Substitutions in a minibinder against a DUF1465 family protein

The starting design was a three-helix minibinder of 94 residues, modelled against a largely helical DUF1465 family protein from a Rhodospirillaceae bacterium. All structures and all effects of sequence changes described here were computed, not measured.

Target sequence: MRETNSFPFIDKTYHDTMDLLTEARTFAAFQRTSANDNGDSFEKFFITSETSRLVSHLTNVMTWVLWHKAANSGEVSVSKAQKMGKKHLDPEIFSERQTDHDIDLPRILESLMGRADLLHARVSRLSKMVH

Starting design: MDIKEKIKNKENIKEVLKLLKSFADEFKDYKKEIKEKAKKIKKDHGPEDYDKFLELVKEFDKNPEKVMFEKVIEIGKAYIKLNKFLDKIKKKKK

Here is the predicted structure of the unmutated complex.
């Protein structure tokens, strides 16, 4: 009897999350070394802060994924994976948008943030449907 | 128990930890650069702009990804301990 019900979705979710993290890493490296970013120091710092917030969100999704991969392999129970992973999908973590600054974000960063939001929504649905 | 999946999971955790360490190194360099720039902003832009900059720095230092990196590292360490299935070599429970 299988205790896991998500093996194809977990692997895909792992790869999707890893891809977004890798793209975020590439963007962060580009942003840091870009000669084209001669703008206001506040703008540069804000963009970096939003990038780190994106990474934090993706890390939370990845944490959920890793717990469920452990359940899929039998290293932990599905019940423990749900308990340990659920807190990383808390909507309050992902709705933290406290900036009042009128700073336009680079289109690449906005795209990554939107894709991370969609990924979080998909993972949240999967989390409710496991079992 | 799926041995191939356990090996795959261990490799996945290593990849995640390596990538997150790369982020930690990158953000550490940003923090150093920001602190050096703070002195210049106070000198060049005056106290009002300096206060705005300090507020942004505080937001960055409250930065939850530091906490999240520690949690992923904690999970990685737990996997290593669960991966006392090095004990497979020993299969010790006998």
């Amino acid at each position: 009897m299988r205790e896991t019900n998500s093996f194809p979705f977990i692997d895909k979710t792992y790869h999707d999350t890893m891809d977004l993290l890798t793209e975020a890493r590439t963007f962060a490296a580009f942003q840091r070394t870009s000669a084209n970013d001669n703008g206001d120091s506040f703008e540069k710092f804000f963009i970096t802060s939003e990038t780190s917030r994106l990474v934090s969100h993706l890390t939370n999704v990845m944490t959920w994924v890793l717990w469920h991969k452990a359940a899929n392999s039998g290293e932990v129970s599905v019940s423990k994976a749900q308990k340990m992973g659920k807190k990383h999908l808390d909507p309050e973590i992902f709705s933290e948008r406290q900036t009042d600054h009128d700073i336009d974000l680079p289109r690449i960063l906005e795209s990554l943030m939107g894709r991370a939001d969609l990924l979080h929504a998909r993972v949240s649905r999967l989390s409710k449907m496991v079992h | 128990m799926d041995i191939k999946e356990k090996i795959k999971n261990k490799e996945n955790i290593k990849e995640v930890l390596k990538l997150l360490k790369s982020f930690a190194d990158e953000f550490k360099d940003y923090k150093k650069e920001i602190k050096e720039k703070a002195k210049k902003i106070k000198k060049d832009h005056g106290p009002e702009d300096y206060d705005k900059f300090l507020e942004l720095v505080k937001e960055f230092d409250k930065n939850p990804e530091k906490v999240m990196f520690e949690k992923v590292i904690e999970i990685g360490k737990a996997y290593i301990k669960l991966n006392k299935f090095l004990d497979k070599i020993k299969k010790k429970k006998k």

The binder's first helix made most of the contacts, laying Val16, Leu19 and Phe23 along a target surface that included Tyr14, Met18, Leu21 and Val55. Its second helix covered the target's Phe42 and Phe45, while its third touched Thr63 and His88. Each variant was made from the current lead, initially this design, and compared with it.

The first variant combined Lys40 to Glu with Leu82 to Gln. Binder Lys40, in the first helix, had no steady target contact, and Leu82, in the third, only grazed the target's Glu75 and Val76. The pair was predicted to be neutral and was not kept. Glu40 made no steady contact either, while Gln82 lay against target Glu75 and hydrogen-bonded to its backbone, without apparent net benefit.

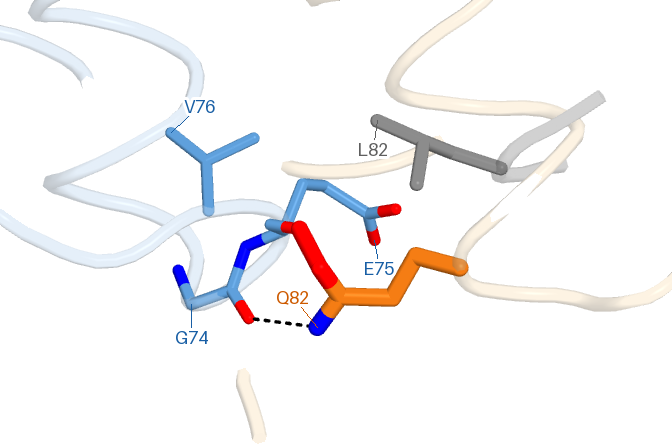
Leu82 to Gln near target Glu75 and Val76, with the old side chain gray, the new one orange and target residues blue. Only one of the repeated predictions is pictured each time, with dashes for its possible hydrogen bonds; some don't hold up in repeat predictions, and the text doesn't count them.

Next, Ile34 in the binder's first helix, which rested on target Phe45, was changed to Tyr. The variant ranked about level with the starting design, which remained the lead. Tyrosine met the same phenylalanine and found no new partner, suggesting that either side chain could cover it.

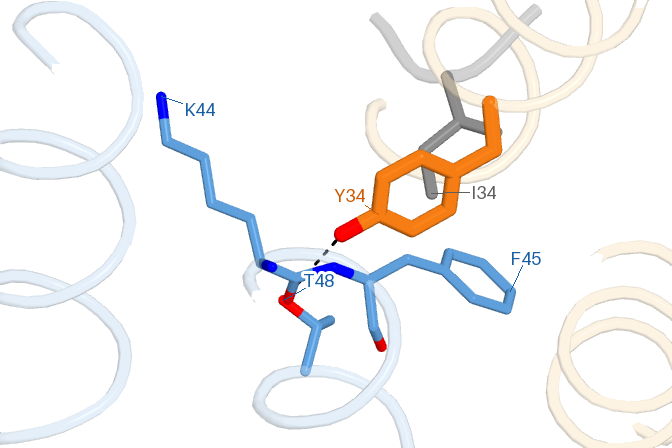
Ile34 to Tyr beside target Lys44, Phe45 and Thr48.

Ala78 to Leu altered a third-helix residue with no steady target contact. Predicted affinity was higher, and this variant became the current lead. Leu78 reached the target's Leu66 and Trp67, probably burying hydrophobic surface that alanine was too short to cover. The binder also shifted, and its Lys6 gained hydrogen bonds to target Ser73 and a salt bridge with Glu75, which may have contributed.

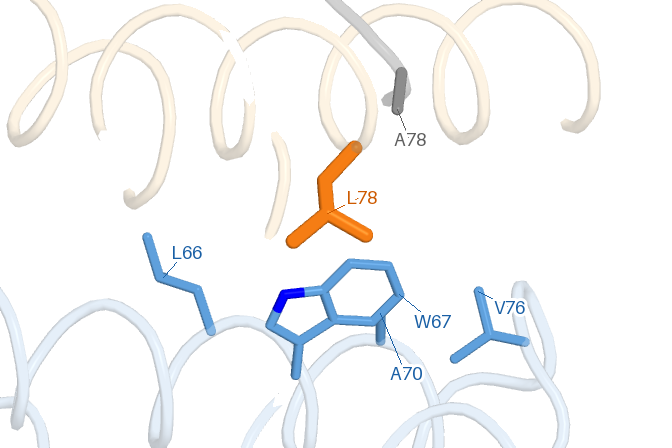
Ala78 to Leu with target Leu66, Trp67, Ala70 and Val76.

Lys8 to Phe and Phe27 to Arg were then made together in the first helix. Binder Lys8 had formed a salt bridge with target Asp11, though close to the like-charged Lys69, and Phe27 had lain against target Ser52 and Val55. The variant ranked far lower, and no reliable binding arrangement emerged. Losing an ion pair or putting a charge into a packed site could each have been responsible.

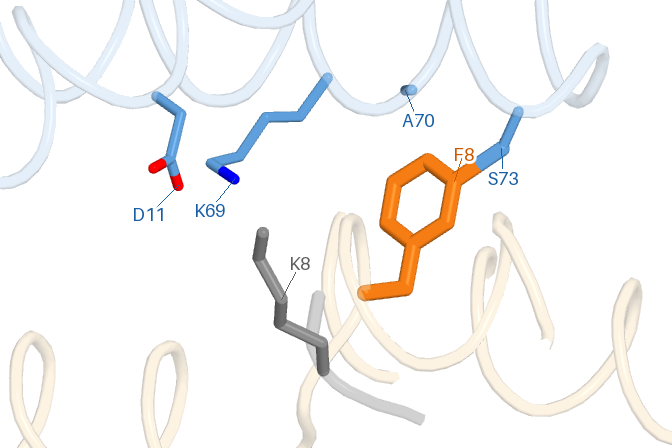
Lys8 to Phe near target Asp11, Lys69 and Ser73.

Glu5 to Leu removed a first-helix carboxylate that sat near another negative charge, the target's Asp11. This substitution was expected to reduce affinity. Leu5 touched target Phe7 and Ser73, but its binder neighbor Lys6 lost a hydrogen bond to Ser73. Relieving an apparent repulsion was not enough, perhaps because it disturbed the adjacent polar contacts.

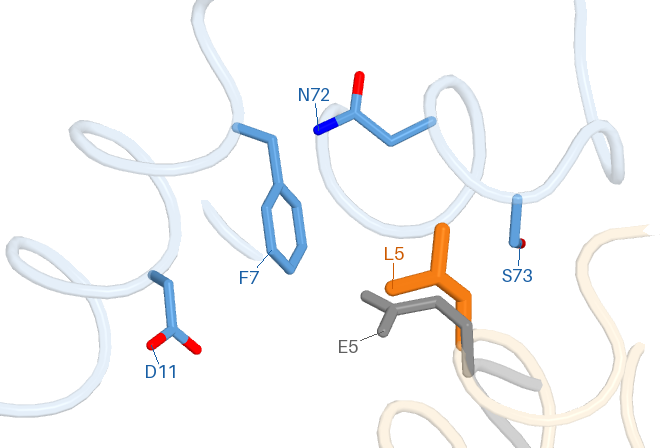
Glu5 to Leu among target Phe7, Asp11 and Ser73.

In the third helix, Lys71 to Asp replaced a side chain that stretched across the target's Thr59, Thr63 and His88 and hydrogen-bonded to Asn60. The result was a predicted loss. Asp71 held no steady contact, the binder moved, and its Lys6 let go of target Ser73 and Glu75. Aspartate probably lacked both the reach and the hydrogen-bond donor that lysine had supplied.

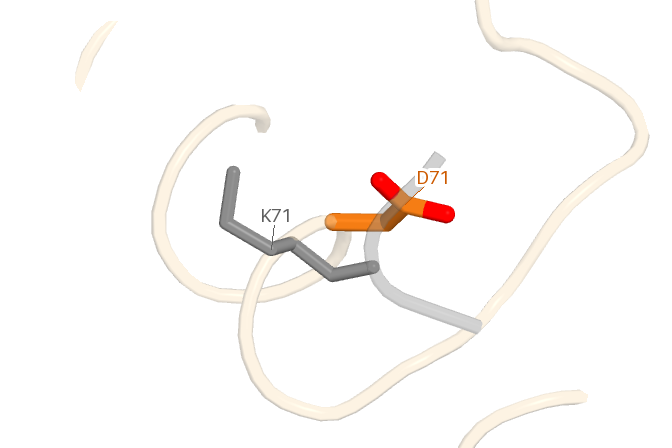
Lys71 to Asp, with the old binder overlaid on the new pose and no target residue near enough to draw.

Further along that helix, Lys81, which leaned on target Val76, was changed to Trp. This variant ranked lower than the current lead. The indole touched both Glu75 and Val76 of the target, but binder Lys6 lost its salt bridge with Glu75 and a hydrogen bond to Ser73. The added bulk may have interfered with the polar contacts on this target loop.

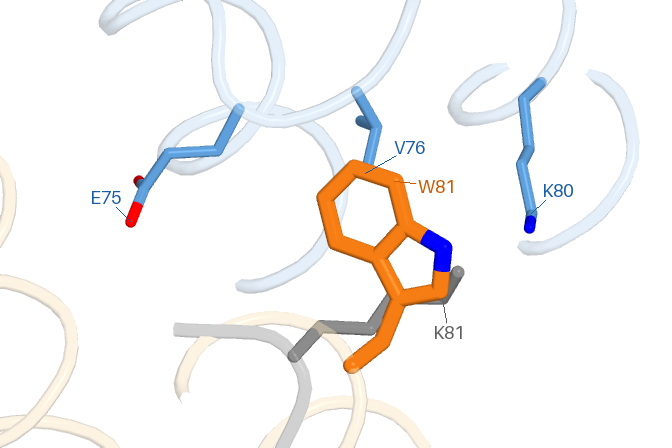
Lys81 to Trp by target Glu75, Val76 and Lys80.

Asn12 to Glu changed a first-helix residue that contacted and hydrogen-bonded to the target's Tyr14 and Lys69. The substitution was predicted to be beneficial and joined Leu78 in the current lead. Glu12 stayed against Tyr14 and formed a salt bridge with Lys69. Pairing that positive charge with a carboxylate apparently outweighed the hydrogen bonds that binder Asn9 no longer made to it.

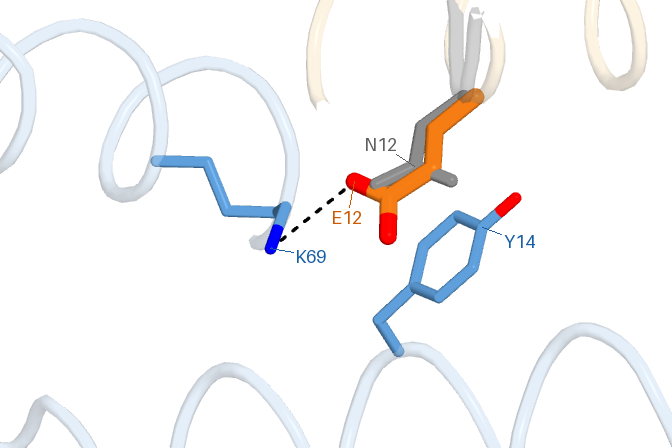
Asn12 to Glu with target Tyr14 and Lys69.

The next variant paired Leu19 to Val with Leu82 to Gln. Binder Leu19 had nestled against target Leu21 and Arg25, and Leu82 against Glu75. Predicted affinity was lower. Gln82 kept its contact with Glu75 and added a backbone hydrogen bond, whereas Val19 only brushed target Met18 and Leu21. The shortened side chain was a plausible cause, although this variant could not separate the two changes.

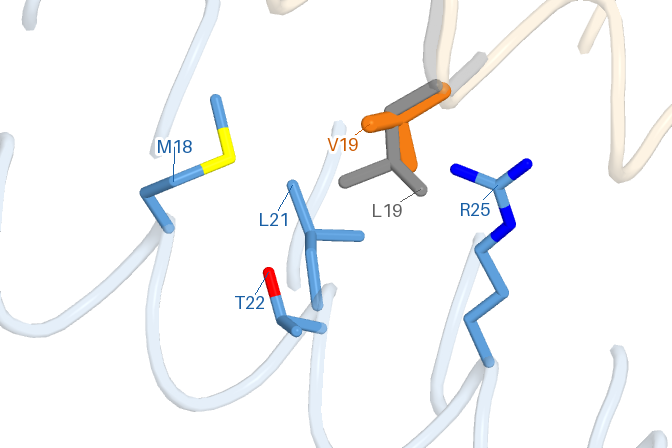
Leu19 to Val facing target Met18, Leu21 and Arg25.

Glu74 to Lys reversed a charge in the binder's third helix, where the glutamate had contacted target Thr63 and Trp67 and hydrogen-bonded to Trp67 and His88. A large predicted loss followed. Lys74 found no steady partner, and the binder shifted. Lysine cannot accept hydrogen bonds from the ring NH groups of tryptophan or histidine, which likely made it a poor match.

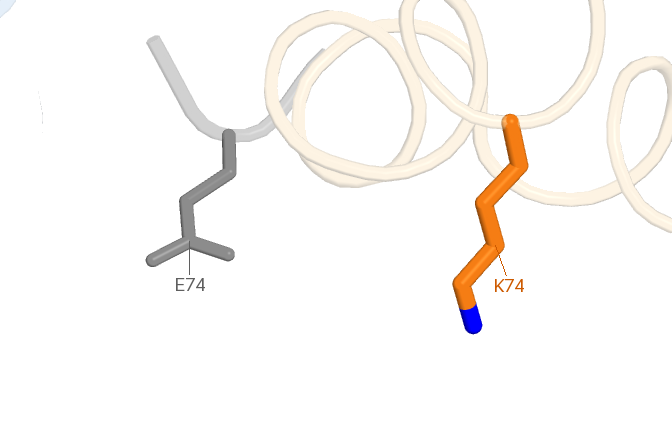
Glu74 to Lys, with the old binder superimposed on the new pose and no target residue within drawing range.

Leu20 to Asn was then combined with Glu74 to Gln, altering the first-helix leucine that lay on target Thr59 and the glutamate that bridged target Trp67 and His88. The pair was predicted to be strongly deleterious. Asn20 hardly reached Thr59, Gln74 retained only the bond to His88, and binder Val16 lost contact with target Tyr14 and Met18. Both helices seemed to have loosened their hold.

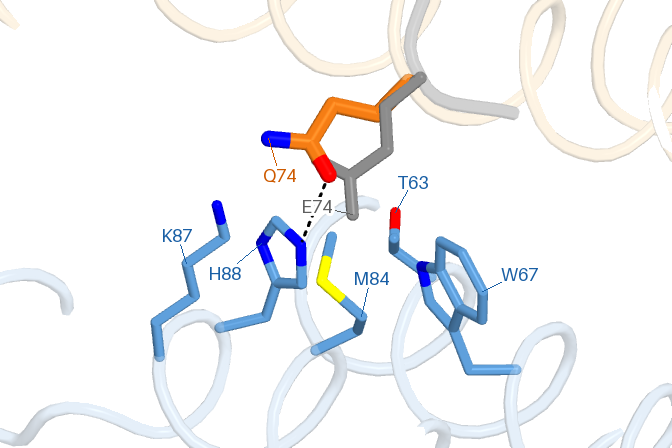
Glu74 to Gln in the double variant, near target Thr63, Trp67 and His88.

Glu74 to Gln was also made alone, swapping the carboxylate held by target Trp67 and His88 for an amide of similar size. It ranked lower, though less severely than the pair. Gln74 again bonded only to His88, so even this conservative change gave up Trp67. The milder outcome suggested that Leu20 to Asn had added a cost of its own.

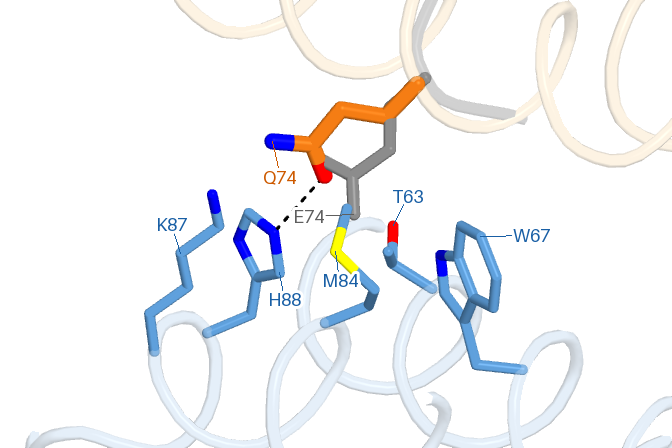
Glu74 to Gln alone, with target Thr63, Trp67 and His88.

Glu74 to Met placed a flexible nonpolar side chain at the same hydrogen-bonding site. It was expected to reduce affinity. Met74 settled against target Met84 and His88 but made neither hydrogen bond. Every replacement for this glutamate had lost the Trp67 contact, along with binder Lys6's salt bridge to target Glu75, suggesting that the carboxylate helped position the binder as a whole.

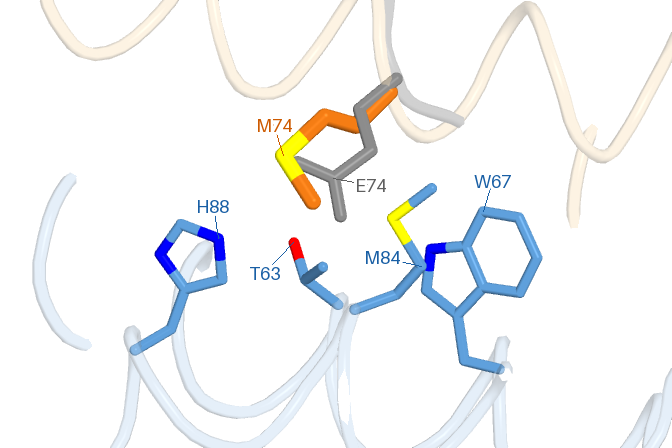
Glu74 to Met among target Trp67, Met84 and His88.

Glu26 to Asp and Ile34 to Tyr came together in the first helix, where Glu26 had formed a salt bridge with target Arg25 and Ile34 had covered target Phe45. The combination gave a predicted gain, and both substitutions entered the current lead. Each new residue kept its predecessor's partner. Elsewhere, binder Ile41, Leu56 and Val57 gained contacts with target Phe42, Ile103 and Phe45, respectively, while Leu56 left Phe45. This repacking may have helped. Tyr34 alone had been neutral in the starting design, but Asp26 was never tested alone, so the credit could not be assigned.

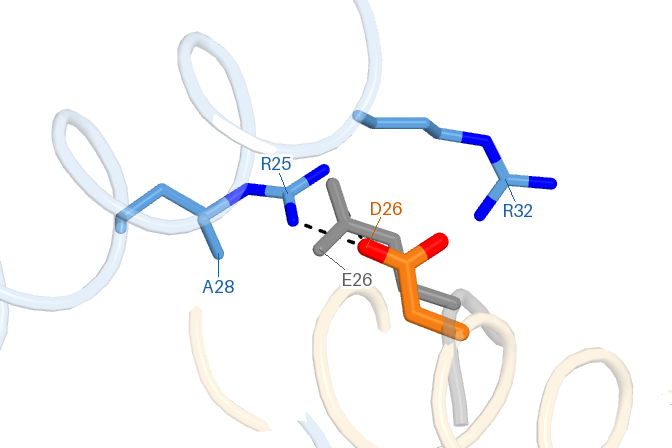
Glu26 to Asp beside target Arg25, Ala28 and Arg32.

Leu19 to Val was then made singly, at the binder position that touched target Leu21 and Arg25. Predicted affinity was much lower. Val19 merely skimmed those residues and Met18, and several distant contacts disappeared. As in the earlier pair, valine appeared too short for this surface, and being branched close to the backbone, it also suits a helix less well.

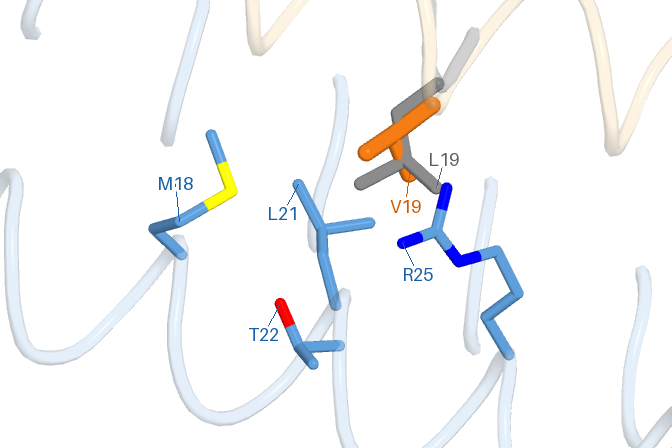
Leu19 to Val alone, opposite target Met18, Leu21 and Arg25.

Lys40 to Glu, also on its own, changed a binder residue that still had no steady target contact. The variant ranked far below the current lead. Glu40 scarcely touched target Ser41, while binder Lys37 lost target Phe45 and Leu56 lost Ile103. The contacts did not clearly explain so large a drop. The same substitution had been part of a neutral pair in the starting design, so its effect may depend on the surrounding sequence.

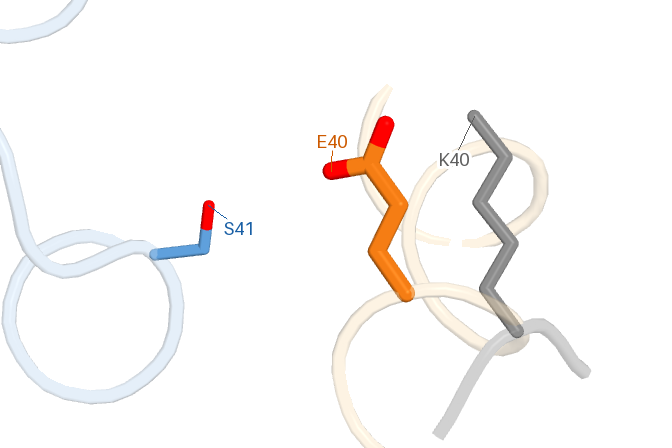
Lys40 to Glu near target Ser41.

Ser22 to Asp was paired with Leu82 to Gln. Binder Ser22, in the first helix, had hydrogen-bonded to target Arg25, and Leu82 had rested on target Glu75. The variant was expected to reduce affinity sharply. Asp22 formed a salt bridge with Arg25 and Gln82 stayed on Glu75, but binder Lys6 lost its salt bridge to that glutamate. Since Asp26 already paired with Arg25, a second binder carboxylate may have crowded the site, though neither substitution was isolated.

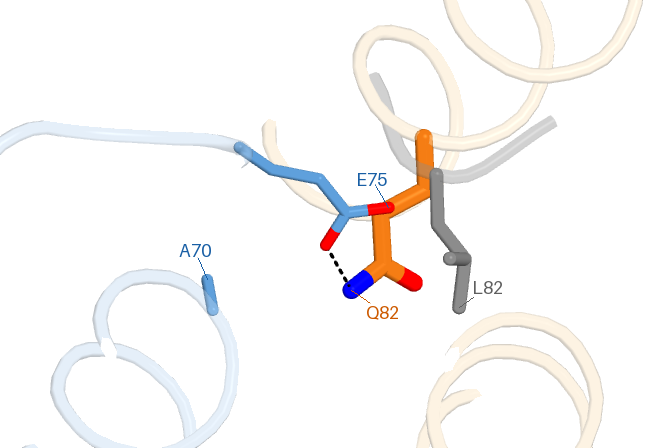
Leu82 to Gln near target Ala70 and Glu75.

Lys6 to Ala truncated the first-helix side chain that hydrogen-bonded to target Ser73 and paired with Glu75. This was predicted to be strongly deleterious. Ala6 made only glancing contact with Ser73, and the polar links were gone. The lysine probably fastened this end of the binder to the target loop, consistent with its disruption in several other lower-ranked variants.

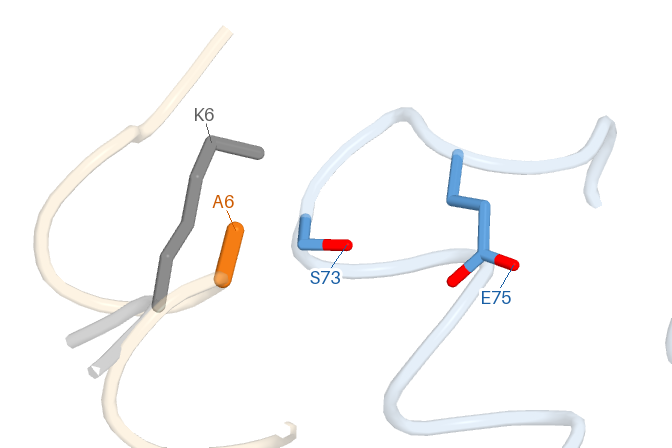
Lys6 to Ala with target Ser73 and Glu75.

The best design overall carried Asn12 to Glu, Glu26 to Asp, Ile34 to Tyr and Ala78 to Leu. It ranked far higher than the starting design, and its interface was predicted with confidence.

Final design: MDIKEKIKNKEEIKEVLKLLKSFADDFKDYKKEYKEKAKKIKKDHGPEDYDKFLELVKEFDKNPEKVMFEKVIEIGKLYIKLNKFLDKIKKKKK

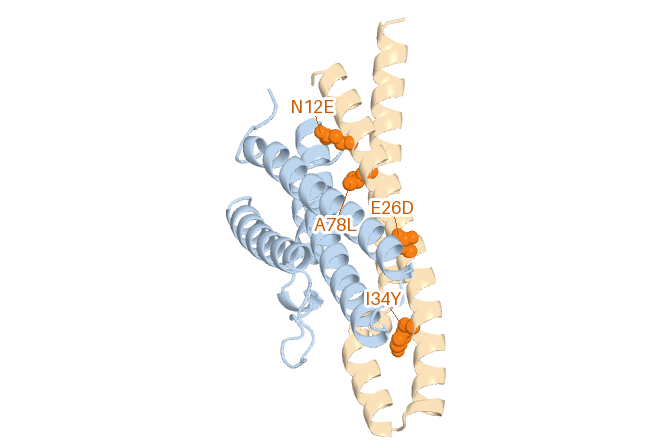
The final complex, with the target pale blue, the binder pale orange and the side chains that differ from the start as orange spheres.

For this target, the predictions favored a hydrophobic strip supported by well-placed polar contacts. The binder did best with leucine at 78 against target Leu66 and Trp67, at 19 against Leu21 and Arg25, and probably at 20 against Thr59. Its preferred polar residues were Lys6 for target Ser73 and Glu75, Glu12 for Lys69, Lys71 for Asn60, and Glu74 for Trp67 and His88. The best design also placed an acidic residue at 26 beside target Arg25 and covered Phe42 and Phe45 with nonpolar and aromatic side chains, including Tyr34.

The predictions disfavored shortening binder Leu19, Lys6 or Lys71, replacing Glu74, and putting leucine at 5, tryptophan at 81 or, in the later lead, glutamate at 40. Changing Lys8 with Phe27, or Ser22 with Leu82, was also unfavorable. A new contact often brought no predicted gain when established ones were lost elsewhere.